# Side-chain changes in a minibinder against an ATP-binding cassette domain-containing protein

The target was an ATP-binding cassette domain-containing protein from Pseudomonadota.

Target sequence: MINVQDLSFSYGNGELQRQVLKQVNLSIDAGEIVIMTGPSGSGKTTLLTIIGGLRQAEEGSVSVLNKQLVNSIEHIKVQIRQQIGYIFQQHNLLKSLTAVQNVSMALEMHSDLNERERLKRSAELLSAVGLSSRLHYKPDQLSGGQRQRVSIARALVGNPKIILADEPTASLDKQSGHDAVGILKKLARESGTTILLVTHDYRILDIADRIVELEDGIIKN

Starting binder sequence: MTPFEKFMQRIRNLIDYHFIFLSYLNVKLEESKSKKTREEIKRKMVKYLKLLILDITISIEAYEKQ

Modelled complex:
């Protein structure tokens, strides 16, 4: 599903160059739930965004869904991104859109659905995350935990093969964070979805099949 | 994170999310030969760019109030 071999990555040029990833090797099987832990600044977000096709890598090998991302053309990256649901740190819900409109936006890459079908499917998934009475609320009318559930619904609504989650509980209290991630796990298991979740929140490690530690750009286990 | 760092992270995340759709639409535009279909794709690209601008503007206004 995901196979990273000898991946090295640096920001900047010349004397300003800063190496963030140092010959990283990582394999994730289909349907596996992997949590990557480590201190702030260890390279977790950089690695996640490279795997997600949002950051270009030029060294090593990054294979996602049997397609090489390193030095790949944009057409290949588009195909991969269509199969990935993204959960960003501090949610990136569009404040001008309601919850159901935010979720429905993820379905715009599904050309076989009309607007009515997209909204219906989005409402069903919002009900599955416990927000059936909040469909028409904008993000500022929702709690932090409720906003994160909208983000989870948005990531899942396209039936992705892979979920990439970046610090999904960073701004939530312990119970709200665990509840939100529990919903993600349940719905992903039902669909056989692969999850890579990066976090320093040790309170949610129990959801993972496997835990990987990244420190100073190096996988430690 | 400082208030400025949180603001910049939100802007980056908004841009990344919209890029996913704009890149998809650009590939569809390159594949399309029908004038009608190409115009529809261009209208969607403009829609997503306008939506990005609106949400960045909202984020800027929220930052200014801090």

Every structure and every effect on binding described here came from computation, not experiment.

## F21->I

With F21->I in its first helix, the binder was predicted to outperform the starting design. Phenylalanine had rested against target M105, A106, E108 and M109, and the smaller isoleucine kept only M105 and E108. Elsewhere, binder L14 gained contact with target N92, while binder S23 and Y24 lost hydrogen bonds to target E74 and the M109 backbone, respectively. A compact hydrophobic residue may have let the helix settle better, though the contacts alone did not explain the gain. This variant became the working design, the one on which further changes were made.

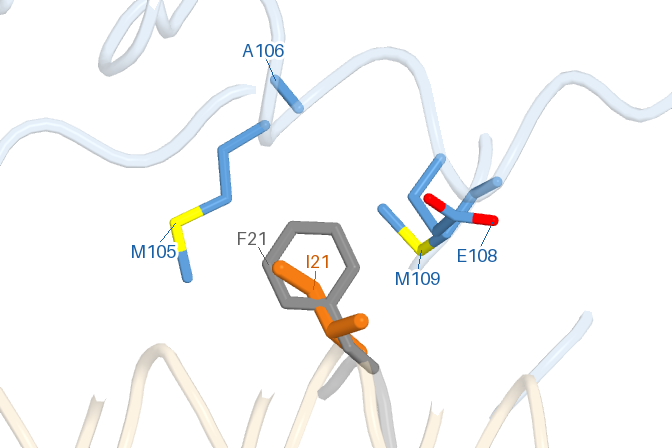
F21->I beside target M105, A106, E108 and M109, with the old side chain in gray, the new one in orange and target residues in blue. Throughout, dashed lines are the polar contacts of just the one model drawn; only those that persist from model to model count as bonds in the text.

## L51->Q

When L51->Q was made in the second helix, predicted binding matched the working design's. Leucine had only grazed target L94, S96 and L97, whereas glutamine lay against L94 and L97. Closer contact between a polar side chain and these leucines brought no evident benefit, so L51 stayed.

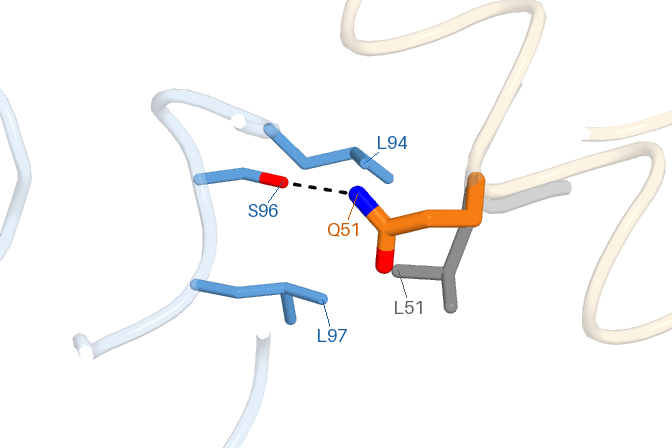
L51->Q with target L94, S96 and L97.

## L25->K

Changing L25->K in the first helix left the modelled hold neither tighter nor looser. Lysine turned a marginal contact with target E108 into a salt bridge, and binder F19 met target R81, but binder I21 lost its contact with E108. Salt bridges often gain little over leaving both charges in water, which may have applied here. Leucine was kept.

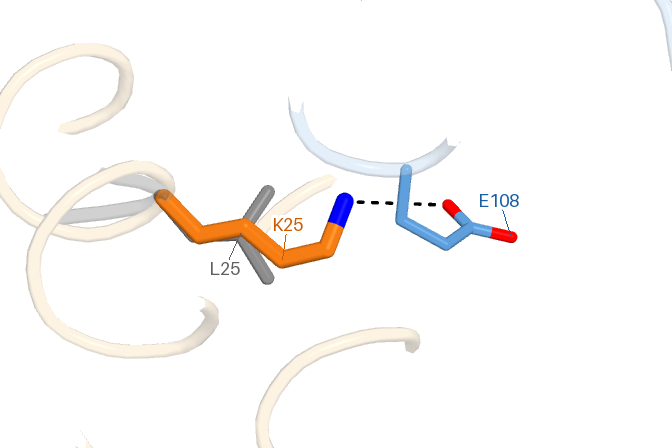
L25->K next to target E108.

## S23->L

The binder with S23->L fell far below the working design in predicted binding. This first-helix serine had hydrogen-bonded to target R81; leucine could not, and merely brushed E74, V78 and R81. Binder N13, D16 and Y17 also lost contacts with target Q89, F88 and M105, respectively. A bulkier, nonpolar group in this polar spot probably disturbed the seating of the helix, and the change was dropped.

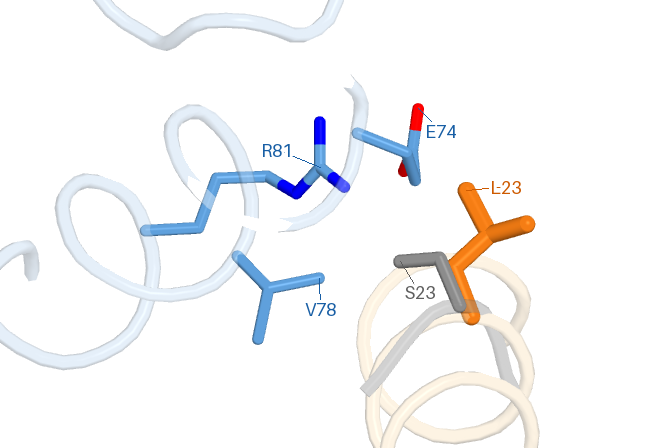
S23->L among target E74, V78 and R81.

## L14->Y

Set against the working design, L14->Y ranked far lower in the predictions. Leucine, on the first helix, had nestled against target N92 and L94, while tyrosine hardly engaged N92, L93 or K95. Binder Y17 and H18 found new hydrogen bonds, but binder N13 lost its bonds to target Q89 and N92 and its contact with F88. The ring seemed too large to fit without displacing its neighbour, so leucine stayed.

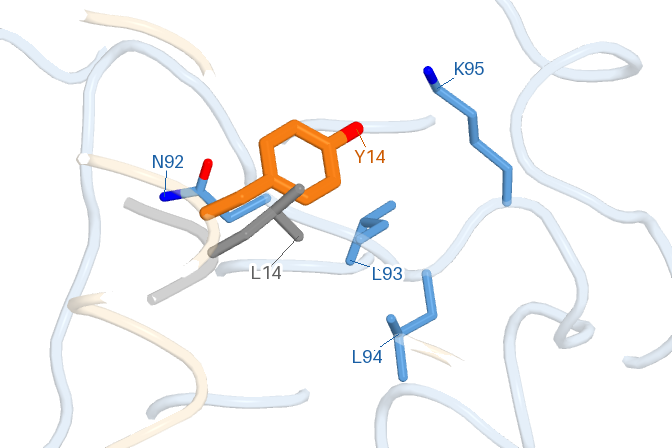
L14->Y near target N92, L93, L94 and K95.

## L51->M

With L51->M in place, the variant was expected to bind about as well as the working design. Flexible methionine reached from the second helix to target L94, L97 and M105, a hydrophobic patch that leucine had at most skimmed. As with glutamine, fuller contact gave no advantage, and the change was not kept.

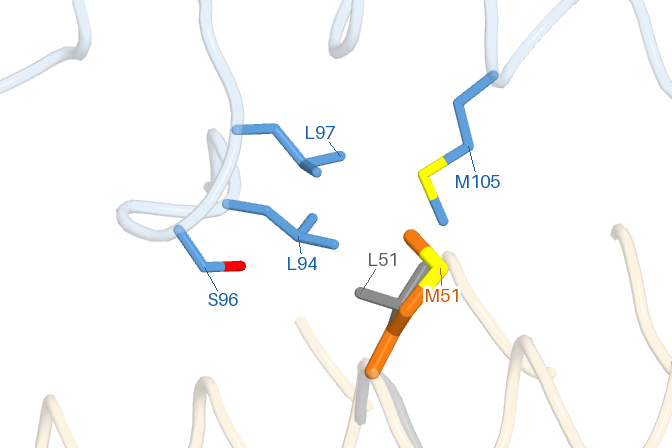
L51->M facing target L94, S96, L97 and M105.

## Y24->M

The change Y24->M made the computed hold far looser. Methionine still met the first-helix tyrosine's partners, target V78, Q82 and M109, and added R81. However, binder L14, I20 and I21 lost contact with target N92, M109 and E108, respectively. The broad, rigid ring may have braced the helix in a way a flexible chain could not. Tyrosine remained.

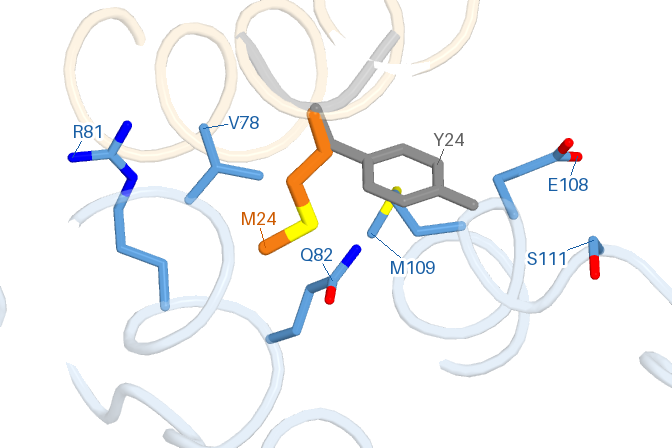
Y24->M with target residues including V78, R81, Q82 and M109.

## M1->E

The binder carrying M1->E matched the working design in predicted binding. Methionine, in the N-terminal loop, had made only glancing contact with target Q89 and Q90, and glutamate found no lasting partner. The terminus apparently contributed little, and it was left unchanged.

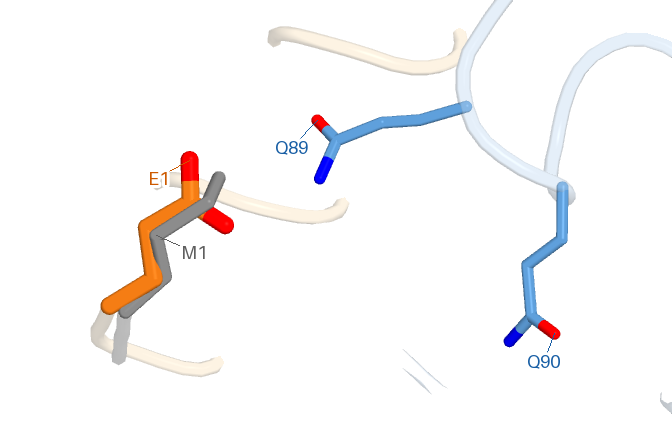
M1->E with target Q89 and Q90.

## I20->W

Compared with the working design, I20->W was predicted to perform far worse. Isoleucine, on the first helix, had fitted among target L54, R81, Y86 and M109. Tryptophan kept R81 and Y86 and reached I84, but gave up L54 and M109. Binder N13, D16 and Y17 lost the same contacts as with S23->L, which suggested that excess bulk had again shifted the helix. A restored hydrogen bond from binder S23 to target E74 did not compensate, and I20 stayed.

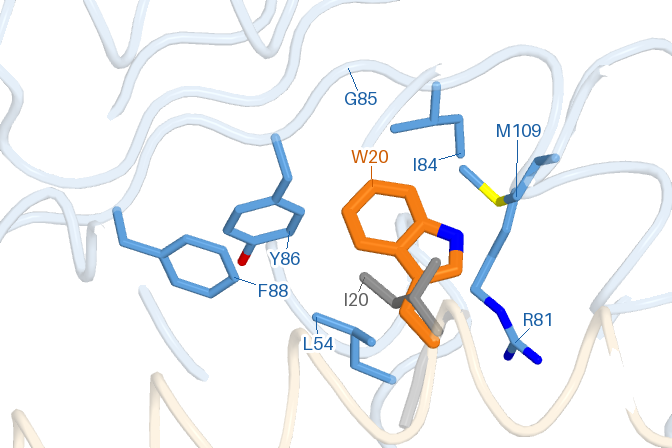
I20->W with target residues including L54, R81, I84, Y86 and M109.

## N13->M

Once N13->M was made, the working design remained the better predicted binder. Methionine preserved this first-helix position's packing against target F88 and N92, and its main chain still bonded to N92. It lost the hydrogen bond to the target's Q89 backbone, however, and binder L14 and D16 came away from target N92 and F88. Asparagine's amide probably helped hold this stretch in register, and it was retained.

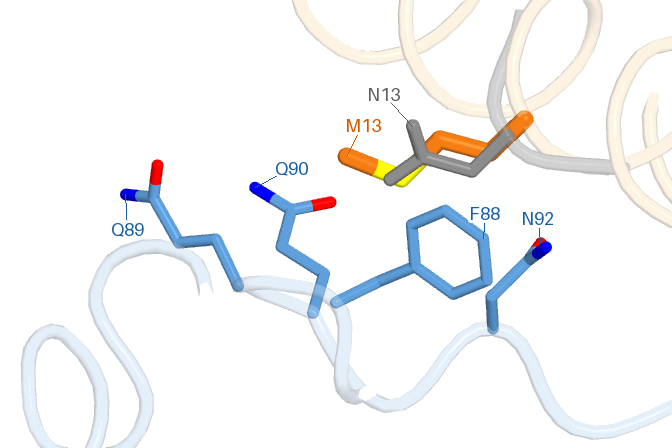
N13->M beside target F88, Q89, Q90 and N92.

## I58->W

Changing I58->W in the second helix had no clear effect on the modelled hold. Tryptophan kept the contact with target K95 and spread onto S96, while binder L54 lost its contact with S96 and binder D55 its bond to that residue's backbone. The ring appeared to trade existing contacts for new ones, so isoleucine stayed.

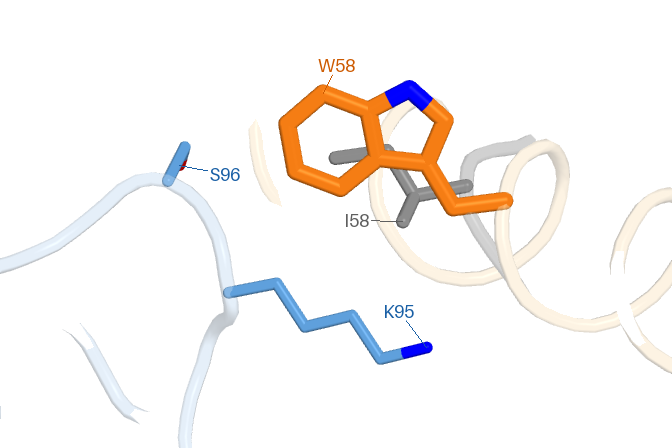
I58->W alongside target K95 and S96.

## V27->R

The binder with V27->R was predicted to bind on a par with the working design. Like valine, arginine lay against target H75 and V78 from the first helix, and it added a hydrogen bond to H75. Its hydrocarbon stem presumably stood in for valine, but the extra bond made no clear difference. The change was not carried forward.

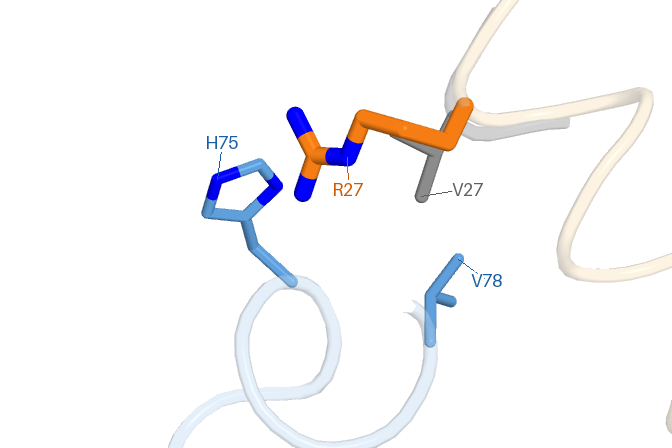
V27->R against target H75 and V78.

## D55->E

In the predictions, D55->E outperformed the working design. Both acids, on the second helix, touched target L94 and hydrogen-bonded to the backbone of K95 and S96 and to the S96 side chain. The differences lay elsewhere: binder R10 gained a hydrogen bond to target N92 and binder L51 reached target M105, while binder L14 and I20 lost contact with target N92 and R81. Glutamate's extra methylene may have let the carboxylate hold this loop while the helices sat more comfortably. The change joined F21->I in the working design.

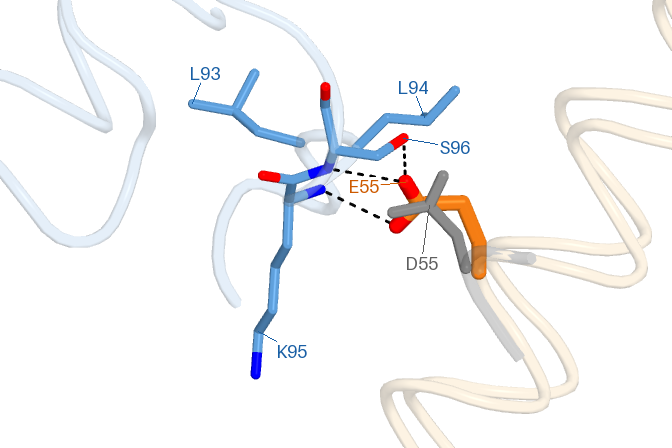
D55->E with target L93, L94, K95 and S96.

## M1->P

With M1->P added, the variant was expected to equal the new working design as a binder. Proline had no persistent target contact, where methionine had just skirted target Q89 and Q90. This agreed with the glutamate result at the terminus, and M1 stayed.

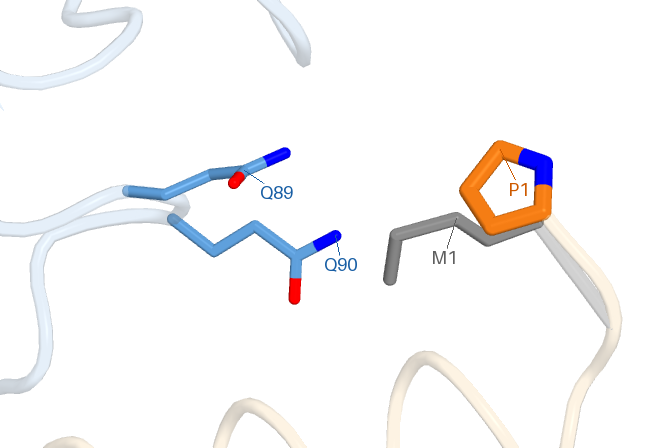
M1->P with target Q89 and Q90.

## Y17->S

The change Y17->S neither tightened nor loosened the computed hold. Tyrosine had stretched from the first helix across target F88, M105 and R154, and serine kept only F88. Binder S23 regained its bond to target E74, while binder L51 lost target M105. The ring apparently mattered less than its contacts suggested, but removing it gained nothing, so it was kept.

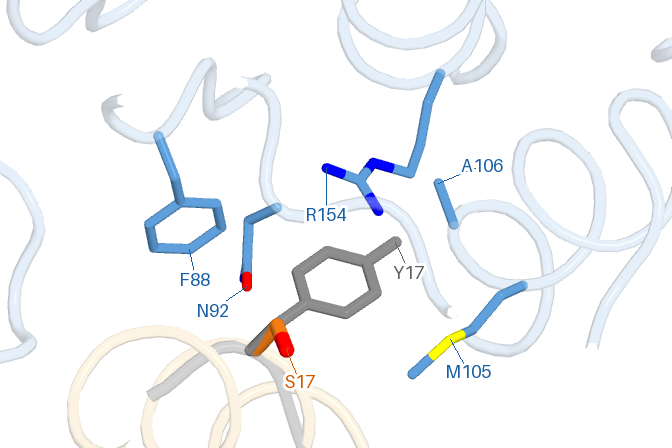
Y17->S with target F88, N92, M105, A106 and R154.

## F19->H

The binder bearing F19->H came out level with the working design in predicted binding. This first-helix position exchanged packing against target R81 for a hydrogen bond to target E74, and binder I20 took up contact with R81. Either ring seemed acceptable beside these charged residues, and phenylalanine remained.

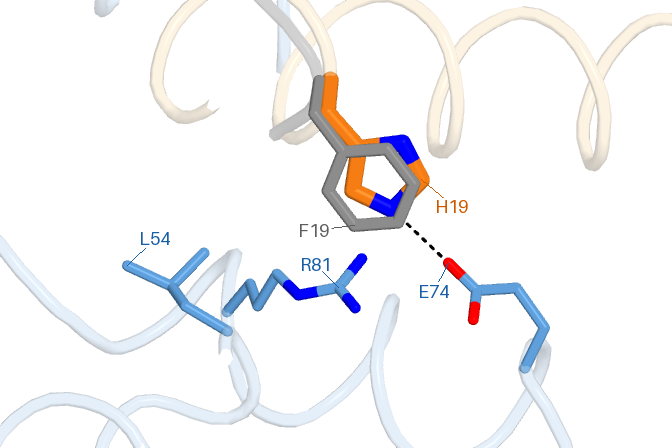
F19->H near target L54, E74 and R81.

## R10->E

Against the working design, R10->E was a predicted tie. Arginine, on the first helix, had hydrogen-bonded to target N92 and the L93 backbone, whereas glutamate formed a salt bridge with target K95. One polar interaction plausibly substituted for another despite the reversed charge. R10 was kept.

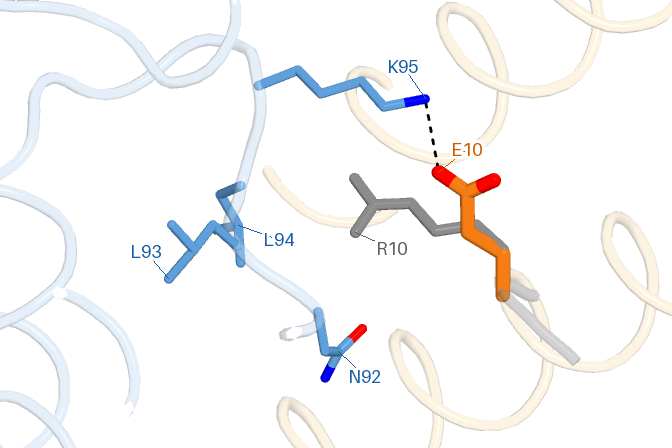
R10->E beside target N92, L93, L94 and K95.

## E55->I

When E55->I was made, the working design was by far the better predicted binder. Isoleucine still touched target L94 and S96, but the hydrogen bonds to K95 and S96 disappeared. Binder R10 also lost its bonds to target N92 and L93, and binder L54 left target S96. Alongside the aspartate result, this suggested that the loop needed a hydrogen-bond acceptor, preferably with glutamate's reach. E55 stayed.

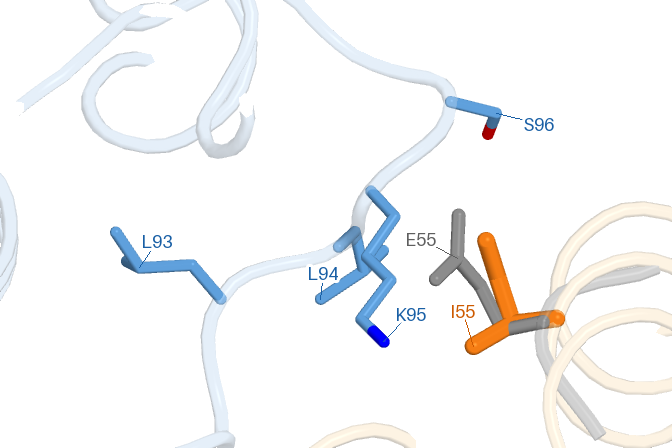
E55->I with target L93, L94, K95 and S96.

## The final design and what the target favored

The best design overall carried F21->I and D55->E, and its predicted binding ranked far above the start's, with a confidently modelled interface.

Final binder sequence: MTPFEKFMQRIRNLIDYHFIILSYLNVKLEESKSKKTREEIKRKMVKYLKLLILEITISIEAYEKQ

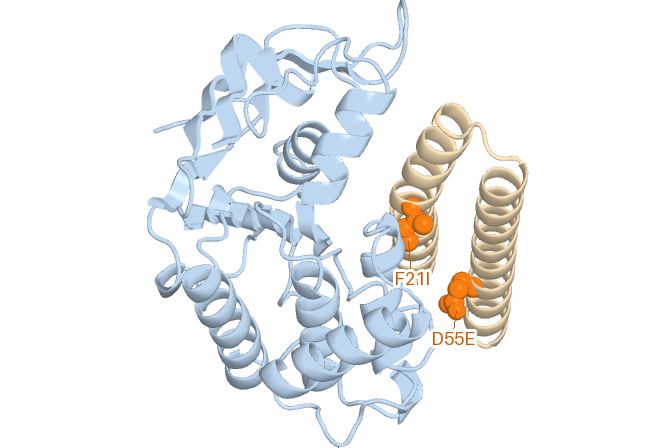
The whole final complex, with the target in pale blue, the binder in pale orange and the side chains from F21->I and D55->E as orange spheres.

The predictions favored a first helix with closely sized hydrophobic residues: isoleucine at 20 against target L54, Y86 and M109, isoleucine over phenylalanine at 21 beside target M105, tyrosine at 24 against target V78, Q82 and M109, and leucine over tyrosine at 14. They also favored polar anchors, namely binder N13 at the target's Q89 backbone, binder S23 at target R81 and, on the second helix, binder E55 at the target's K95 and S96 loop.

Binder positions 1, 10, 17, 19, 25, 27, 51 and 58 tolerated the replacements tried, but extra contacts there brought no clear predicted gain. The changes to avoid, by these predictions, were large aromatic rings at 14 or 20, methionine in place of the ring at 24, and hydrophobic replacements for the hydrogen-bonding side chains at 13, 23 and 55.